Client: My target is the bacterial large ribosomal subunit protein uL24, and my binder is a nanobody. How does the starting design sit?

Target sequence: MKMYRIRKDDKVMVIAGKDAGKIGKVLKILRKKDRVLVEKTNMVKRHMRPNPYAQQPGGIVEKEMPIHVSNVMVVCSACGKATRVGYKTIESEGKEKKVRFCKKCNEVME

Starting nanobody: DVQLQASGGGSVQAGGSLRLSCVASQNIRNFLLMGWYRQVPGSQRERVALIVDDRLNYAGSVEGRFTISRDNAKNSIYLQMNNLKPEDSAVYYCRAYNSYDYWGQGTQVTVSS

Structure prediction before any mutation:
Amino acid sequence: MKMYRIRKDDKVMVIAGKDAGKIGKVLKILRKKDRVLVEKTNMVKRHMRPNPYAQQPGGIVEKEMPIHVSNVMVVCSACGKATRVGYKTIESEGKEKKVRFCKKCNEVME
Amino acid sequence: DVQLQASGGGSVQAGGSLRLSCVASQNIRNFLLMGWYRQVPGSQRERVALIVDDRLNYAGSVEGRFTISRDNAKNSIYLQMNNLKPEDSAVYYCRAYNSYDYWGQGTQVTVSS
């Protein structure tokens, strides 16, 4: 499986579309669609039908909709800046390991 | 620490133009995002125009009428507002982001019909 530049729990900034400028935590990665769910971002309102058997009265709820990965940038945990992610191979515990690094501060990213 | 100073607001009749300026206290090449938001009383701030990683982003309601630009030598961004409408009346705030979120004090734009 290829190294993905975005991981769950990354802090990201939305950089295109209606939610450009918003910052949030990655909740889920949809690898097959190249999309992510970002906390409290790309919200839609849905009408939920009542379900009396589950004691759910229905109404309007908000939920996150997926955002294409090209429309977000990772905020680096080391320097705190939004950045493009690079990749390099390092030796860790006797094995070669491909890791992300911040192109702005050159620190390895988790 | 970063300070943002917004200016250029004022009153104008519909169809008119204004140019907003925002001057930063440090090199604006350090920011991933700079841009403009606006707010009318009782509403949340809304996006107007941003420069994010050198890409321009406009709200649909202003596209074609507003142009955002920057001047790195003056540490400034600008918002050229043409064909102004009464619904463009608001306080306009500049924003900058690198690792922290910075906001200017705002400048009032009033468009009369």

Consultant: All the structures here, and all verdicts on whether a mutation helps or hurts, are computed rather than measured. Numbering is sequential along each chain, with no antibody scheme.

The nanobody covers a patch of strands and loops. In CDR1, Leu32 rests against the target's Met13 and Ala82, and Leu33 against Met13 and Gly21. In CDR2, Leu50 and Asn57 meet target Ala20, Val52 meets Ile15, and Asp53 meets Met73. In CDR3, Tyr97 lies on target Met13 and Ile23, and Ser99 on Gly80. The nanobody's Arg47 (framework), Asn57 and Arg95 (CDR3) hydrogen-bond to the target backbone at Lys18, Gly17 and Gly21, respectively.

Client: What does V52P/S99K do in the first round?

Consultant: It is predicted to be very damaging. Val52 touches target Ile15 and Ser99 touches Gly80, but the variant has no reliable placement. Proline restricts the backbone and lysine adds a long, charged side chain, so either could be responsible.

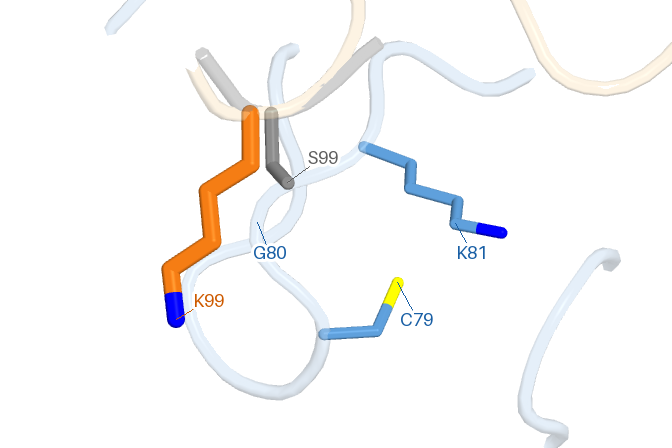
S99K, laid onto the earlier design's pose near target Cys79, Gly80 and Lys81, with the old side chain gray, the new one orange and target residues blue. Dashes in these pictures mark polar contacts in a single prediction; a bond that most other predictions lack is treated as absent in the text.

Client: And Y97T/S99M, both in CDR3?

Consultant: Expect a much weaker binder, with no trustworthy pose. Threonine probably cannot span target Met13 and Ile23 as the tyrosine ring does, while methionine may crowd Gly80. Their effects cannot be separated.

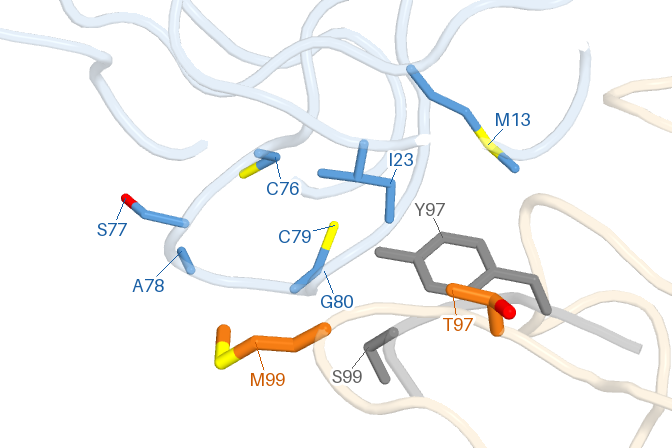
Y97T/S99M, with target residues including Met13, Ile23 and Gly80.

Client: How about R95E alone?

Consultant: It is predicted to bind far more weakly, and its position on the target becomes uncertain. Arg95 donates a hydrogen bond to the backbone of target Gly21. Glutamate is shorter, oppositely charged and unable to donate that bond, which likely explains the loss.

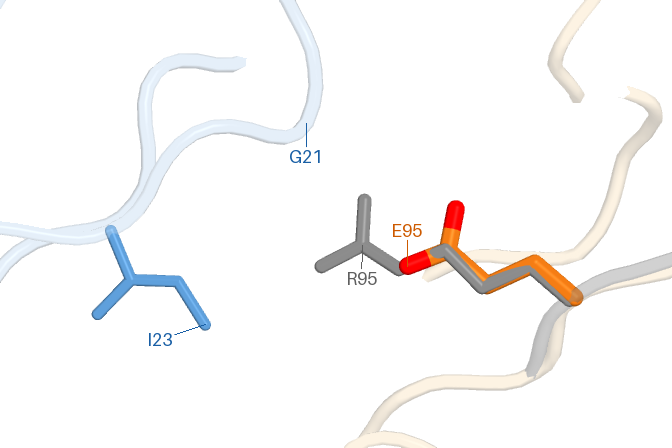
R95E, laid onto the earlier design's pose beside target Gly21 and Ile23.

Client: What about D54G/N98D, in CDR2 and CDR3?

Consultant: This pair is predicted to be advantageous and becomes the best design so far. Position 54 has no consistent target contact before or after. Asp98, like the asparagine, only grazes target Gly80, Lys81 and Ala82, but nanobody Tyr97 gains a hydrogen bond to the Gly80 backbone. A negative charge near Lys81 may help, though neither mutation can claim the credit alone.

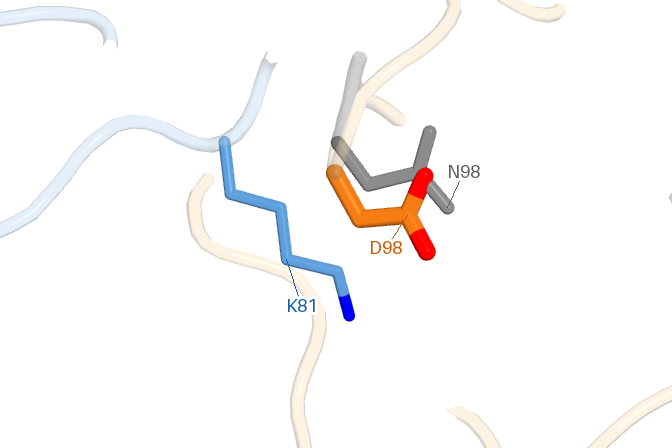
N98D beside target Lys81.

Client: With those in place, what does L32I do in CDR1?

Consultant: It is predicted to bind more tightly, so it is carried forward. Isoleucine keeps leucine's contacts with target Met13 and Ala82 and also reaches Met73. The two side chains are the same size, so branching nearer the backbone presumably fits this hydrophobic patch better.

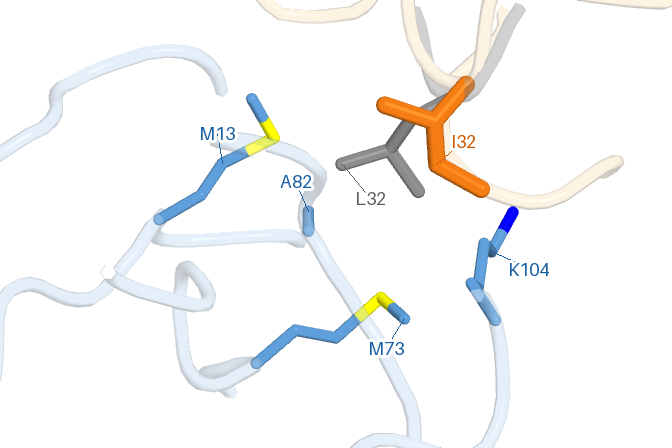
L32I among target Met13, Met73, Ala82 and Lys104.

Client: The next round has L50F/D53S, both in CDR2.

Consultant: That is expected to hurt badly. In the best design so far, Leu50 sits against target Ala20, while Asp53 touches Met73 and forms a salt bridge with Arg84. The variant cannot be placed with confidence. Phenylalanine may be too bulky, and serine gives up both charge and reach.

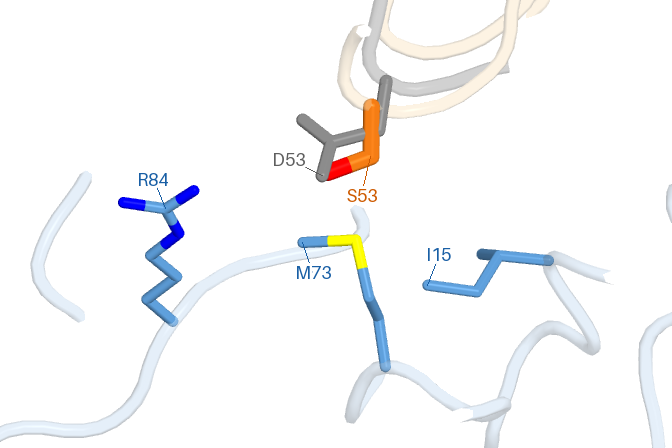
D53S near target Ile15, Met73 and Arg84.

Client: And D53L/R95H?

Consultant: Binding is predicted to be far worse, with no dependable pose. Leucine cannot keep Asp53's salt bridge to target Arg84, and histidine is probably too short for Arg95's bond to Gly21. Either loss could matter.

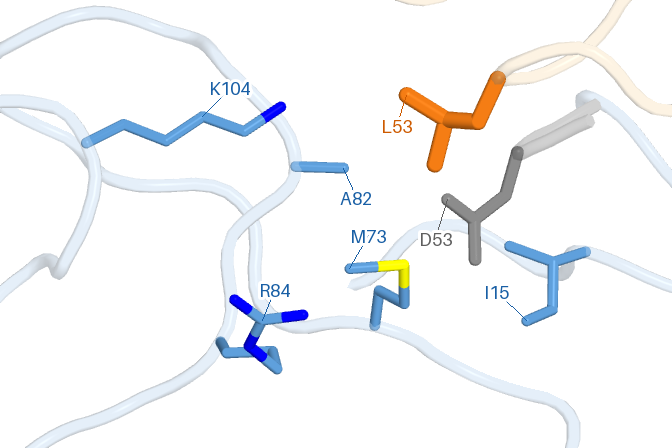
D53L, with target residues including Ile15, Met73 and Arg84.

Client: What happens with Y97L/D98W?

Consultant: The variant is expected to be a much weaker binder, and no convincing arrangement emerges. Leucine lacks the ring that covers target Met13 and Ile23, and the hydroxyl that can hydrogen-bond. Tryptophan is bulky and cannot form the salt bridge that Asp98 by now makes with target Lys81.

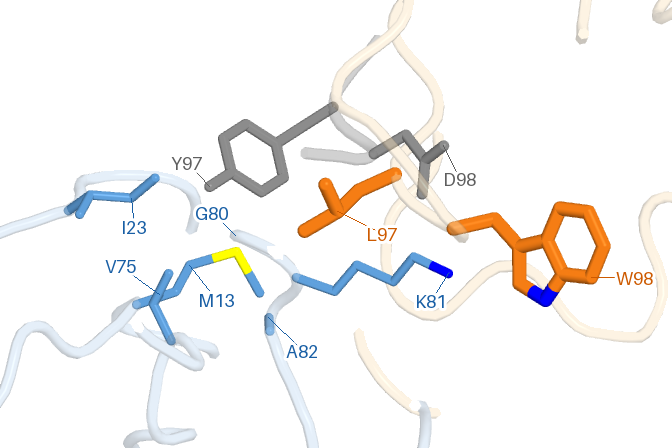
Y97L/D98W, with target residues including Met13, Ile23, Gly80 and Lys81.

Client: How does V52I/D53N fare?

Consultant: It is predicted to bind better and is the new best design so far. The larger Ile52 keeps target Ile15 and adds Ala20. Asn53 gives up the Arg84 salt bridge but touches Ile15 as well as Met73, and nanobody Asp98 settles against Lys81. Closer packing seems to outweigh the lost charge pair, though this round does not separate the mutations.

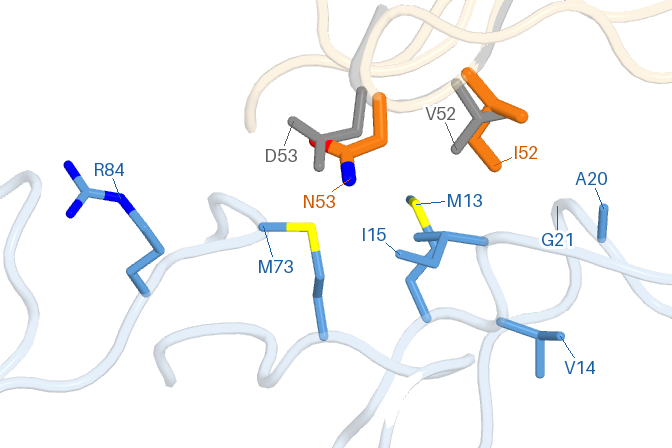
V52I/D53N, with target residues including Ile15, Ala20, Met73 and Arg84.

Client: From that design, what about R95V?

Consultant: It is predicted to be severely damaging. Valine makes no lasting contact with the target, so the Gly21 hydrogen bond goes, and nanobody Asn53 also loses Ile15. As with glutamate and histidine, the likely problem is that the replacement lacks arginine's long reach to donate that bond.

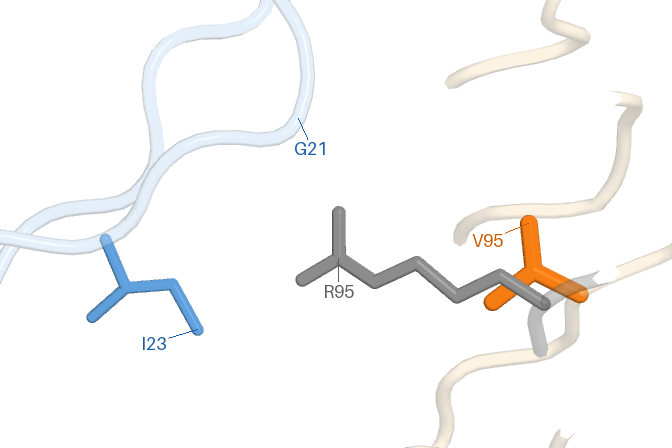
R95V near target Gly21 and Ile23.

Client: And N53L?

Consultant: The prediction is much weaker binding. Leucine touches target Ile15 and Met73 just as asparagine does, so the local contacts do not explain it. Elsewhere, nanobody Ile32 loses Met13, and Asp98 loses both its packing and its salt bridge with Lys81. A hydrophobic residue here may shift how the whole nanobody sits.

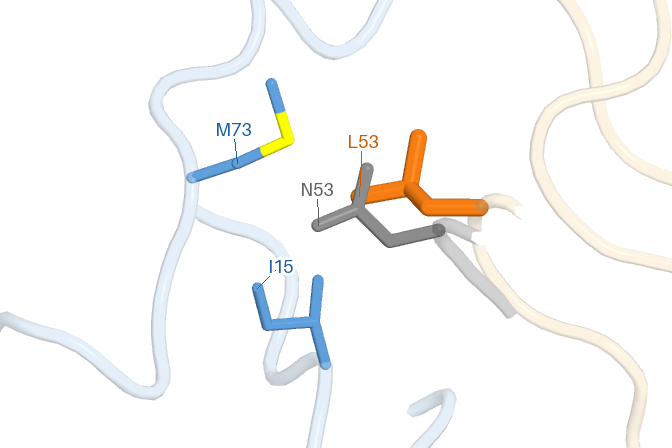
N53L beside target Ile15 and Met73.

Client: What does N53H/S99T do?

Consultant: It is expected to hurt. His53 retains target Ile15 and Met73, while Thr99 only brushes Cys79, Gly80 and Lys81, where serine rests on Gly80. Threonine's extra methyl may loosen that fit, but the larger histidine could also contribute.

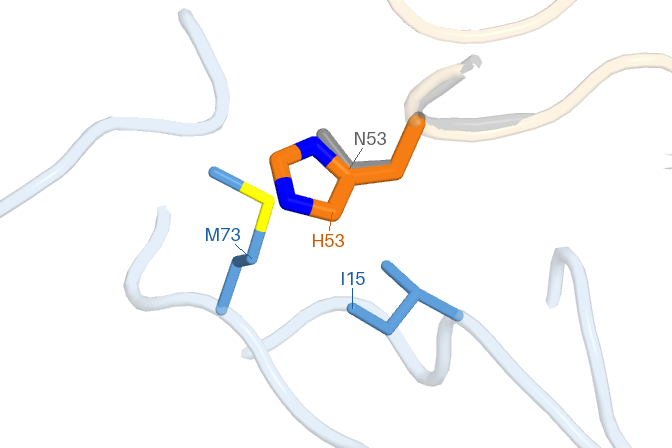
N53H beside target Ile15 and Met73.

Client: How about Y97H?

Consultant: It is predicted to be tolerated, with no clear gain, so Tyr97 stays. Histidine still lies on target Met13 and Ile23, although the Gly80 hydrogen bond disappears and nanobody Leu33 loses Met13. A flat ring therefore seems more important than that bond. This fits the results with threonine and leucine, though both came with other mutations.

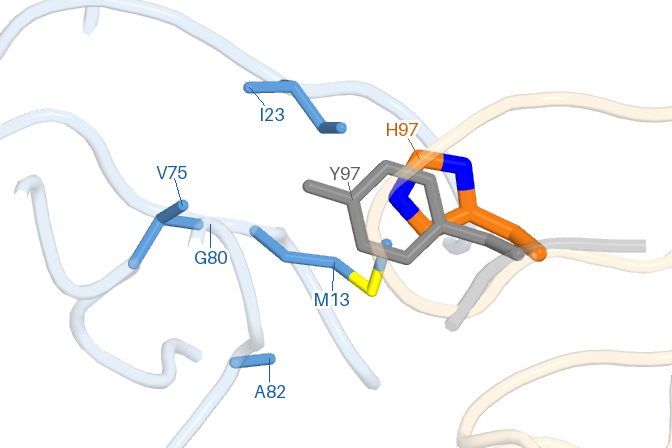
Y97H, with target residues including Met13, Ile23 and Gly80.

Client: And N53Q?

Consultant: This one is predicted to bind worse. Glutamine keeps target Met73 but loses Ile15, and nanobody Asp98 again loses its packing and salt bridge with Lys81. The amide group is the same, so the extra length is the probable cause.

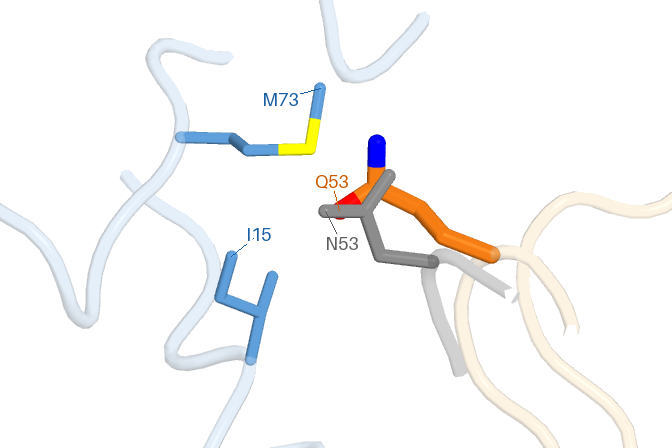
N53Q near target Ile15 and Met73.

Client: What about S99H/Y100G in CDR3?

Consultant: Predicted binding is about unchanged, and the pair is not kept. His99 leans on target Lys81 in place of serine's contact with Gly80. Neither tyrosine nor glycine at 100 engages the target consistently. Position 99 can evidently hold a larger residue, at least next to glycine, so size alone may not explain the earlier losses involving it.

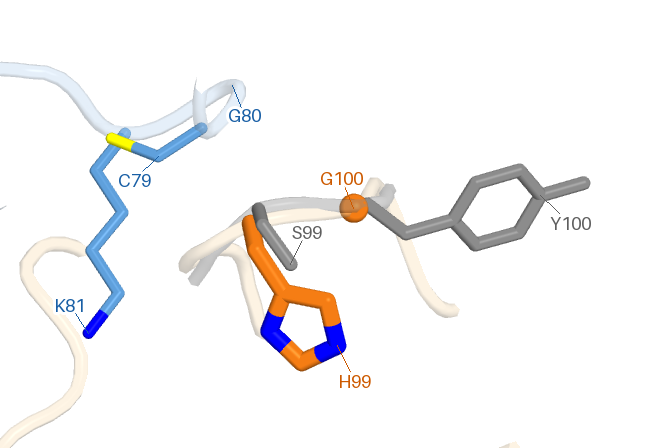
S99H/Y100G near target Cys79, Gly80 and Lys81.

Client: And L33Y/D98S, in CDR1 and CDR3?

Consultant: They are predicted to be highly damaging, leaving no credible pose. Leu33 fits against target Met13 and Gly21, where tyrosine may be too large. Serine cannot keep Asp98's salt bridge with Lys81. The blame could lie with either.

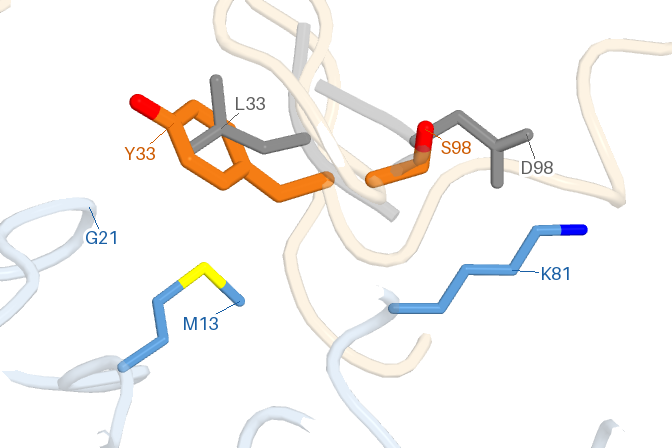
L33Y/D98S with target Met13, Gly21 and Lys81.

Client: What does N53D/D98N do?

Consultant: Restoring these starting residues is expected to give a weaker binder. Asp53 keeps target Met73 and regains the Arg84 salt bridge, but loses Ile15. Asn98 loses the Lys81 salt bridge and only skims that loop, while nanobody Asn57 regains Ala20. This supports Asn53 and Asp98 as a pair without showing which matters more.

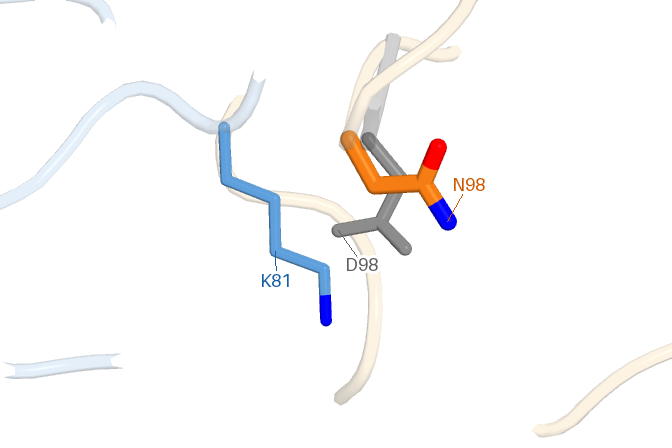
D98N beside target Lys81.

Client: Which design comes out best overall?

Consultant: The one carrying L32I/V52I/D53N/D54G/N98D. It is predicted to bind far more tightly than the starting design, and its interface is modelled with confidence.

Final nanobody: DVQLQASGGGSVQAGGSLRLSCVASQNIRNFILMGWYRQVPGSQRERVALIINGRLNYAGSVEGRFTISRDNAKNSIYLQMNNLKPEDSAVYYCRAYDSYDYWGQGTQVTVSS

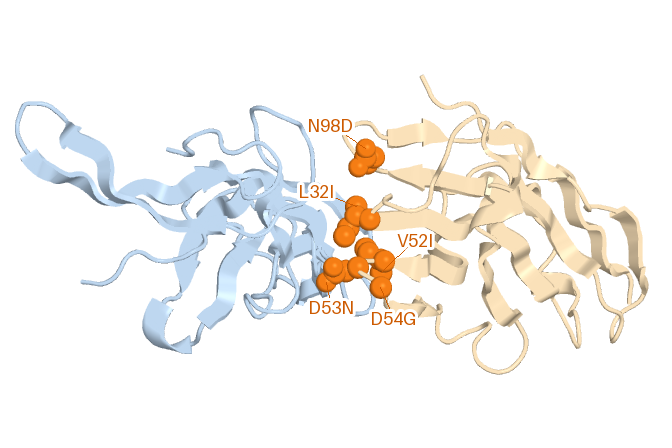
The whole final complex, with the target pale blue, the nanobody pale orange and side chains that differ from the start as orange spheres.

Client: So what does this target want from a binder?

Consultant: The predictions favor closely fitted hydrophobic side chains on the target's Met13, Ile15, Ala20 and Ile23. On the nanobody, that means isoleucine at 32 and 52, leucine at 33 and 50, and a ring at 97, either tyrosine or histidine.

They also favor hydrogen bonds to the target's backbone, especially from Arg95 to Gly21. Arg47 and Asn57 make similar bonds but are never varied. Position 53 does best with a compact, neutral asparagine against target Ile15 and Met73, and position 98 with an aspartate facing Lys81. Positions 99 and 100 appear to allow some freedom.

The clearest things to avoid are replacing Arg95 and putting leucine or glutamine at 53. Proline at 52, large aromatics at 33 or 50, and losing the ring at 97 or the charge at 98 also look unfavorable, though that evidence comes only from paired mutations.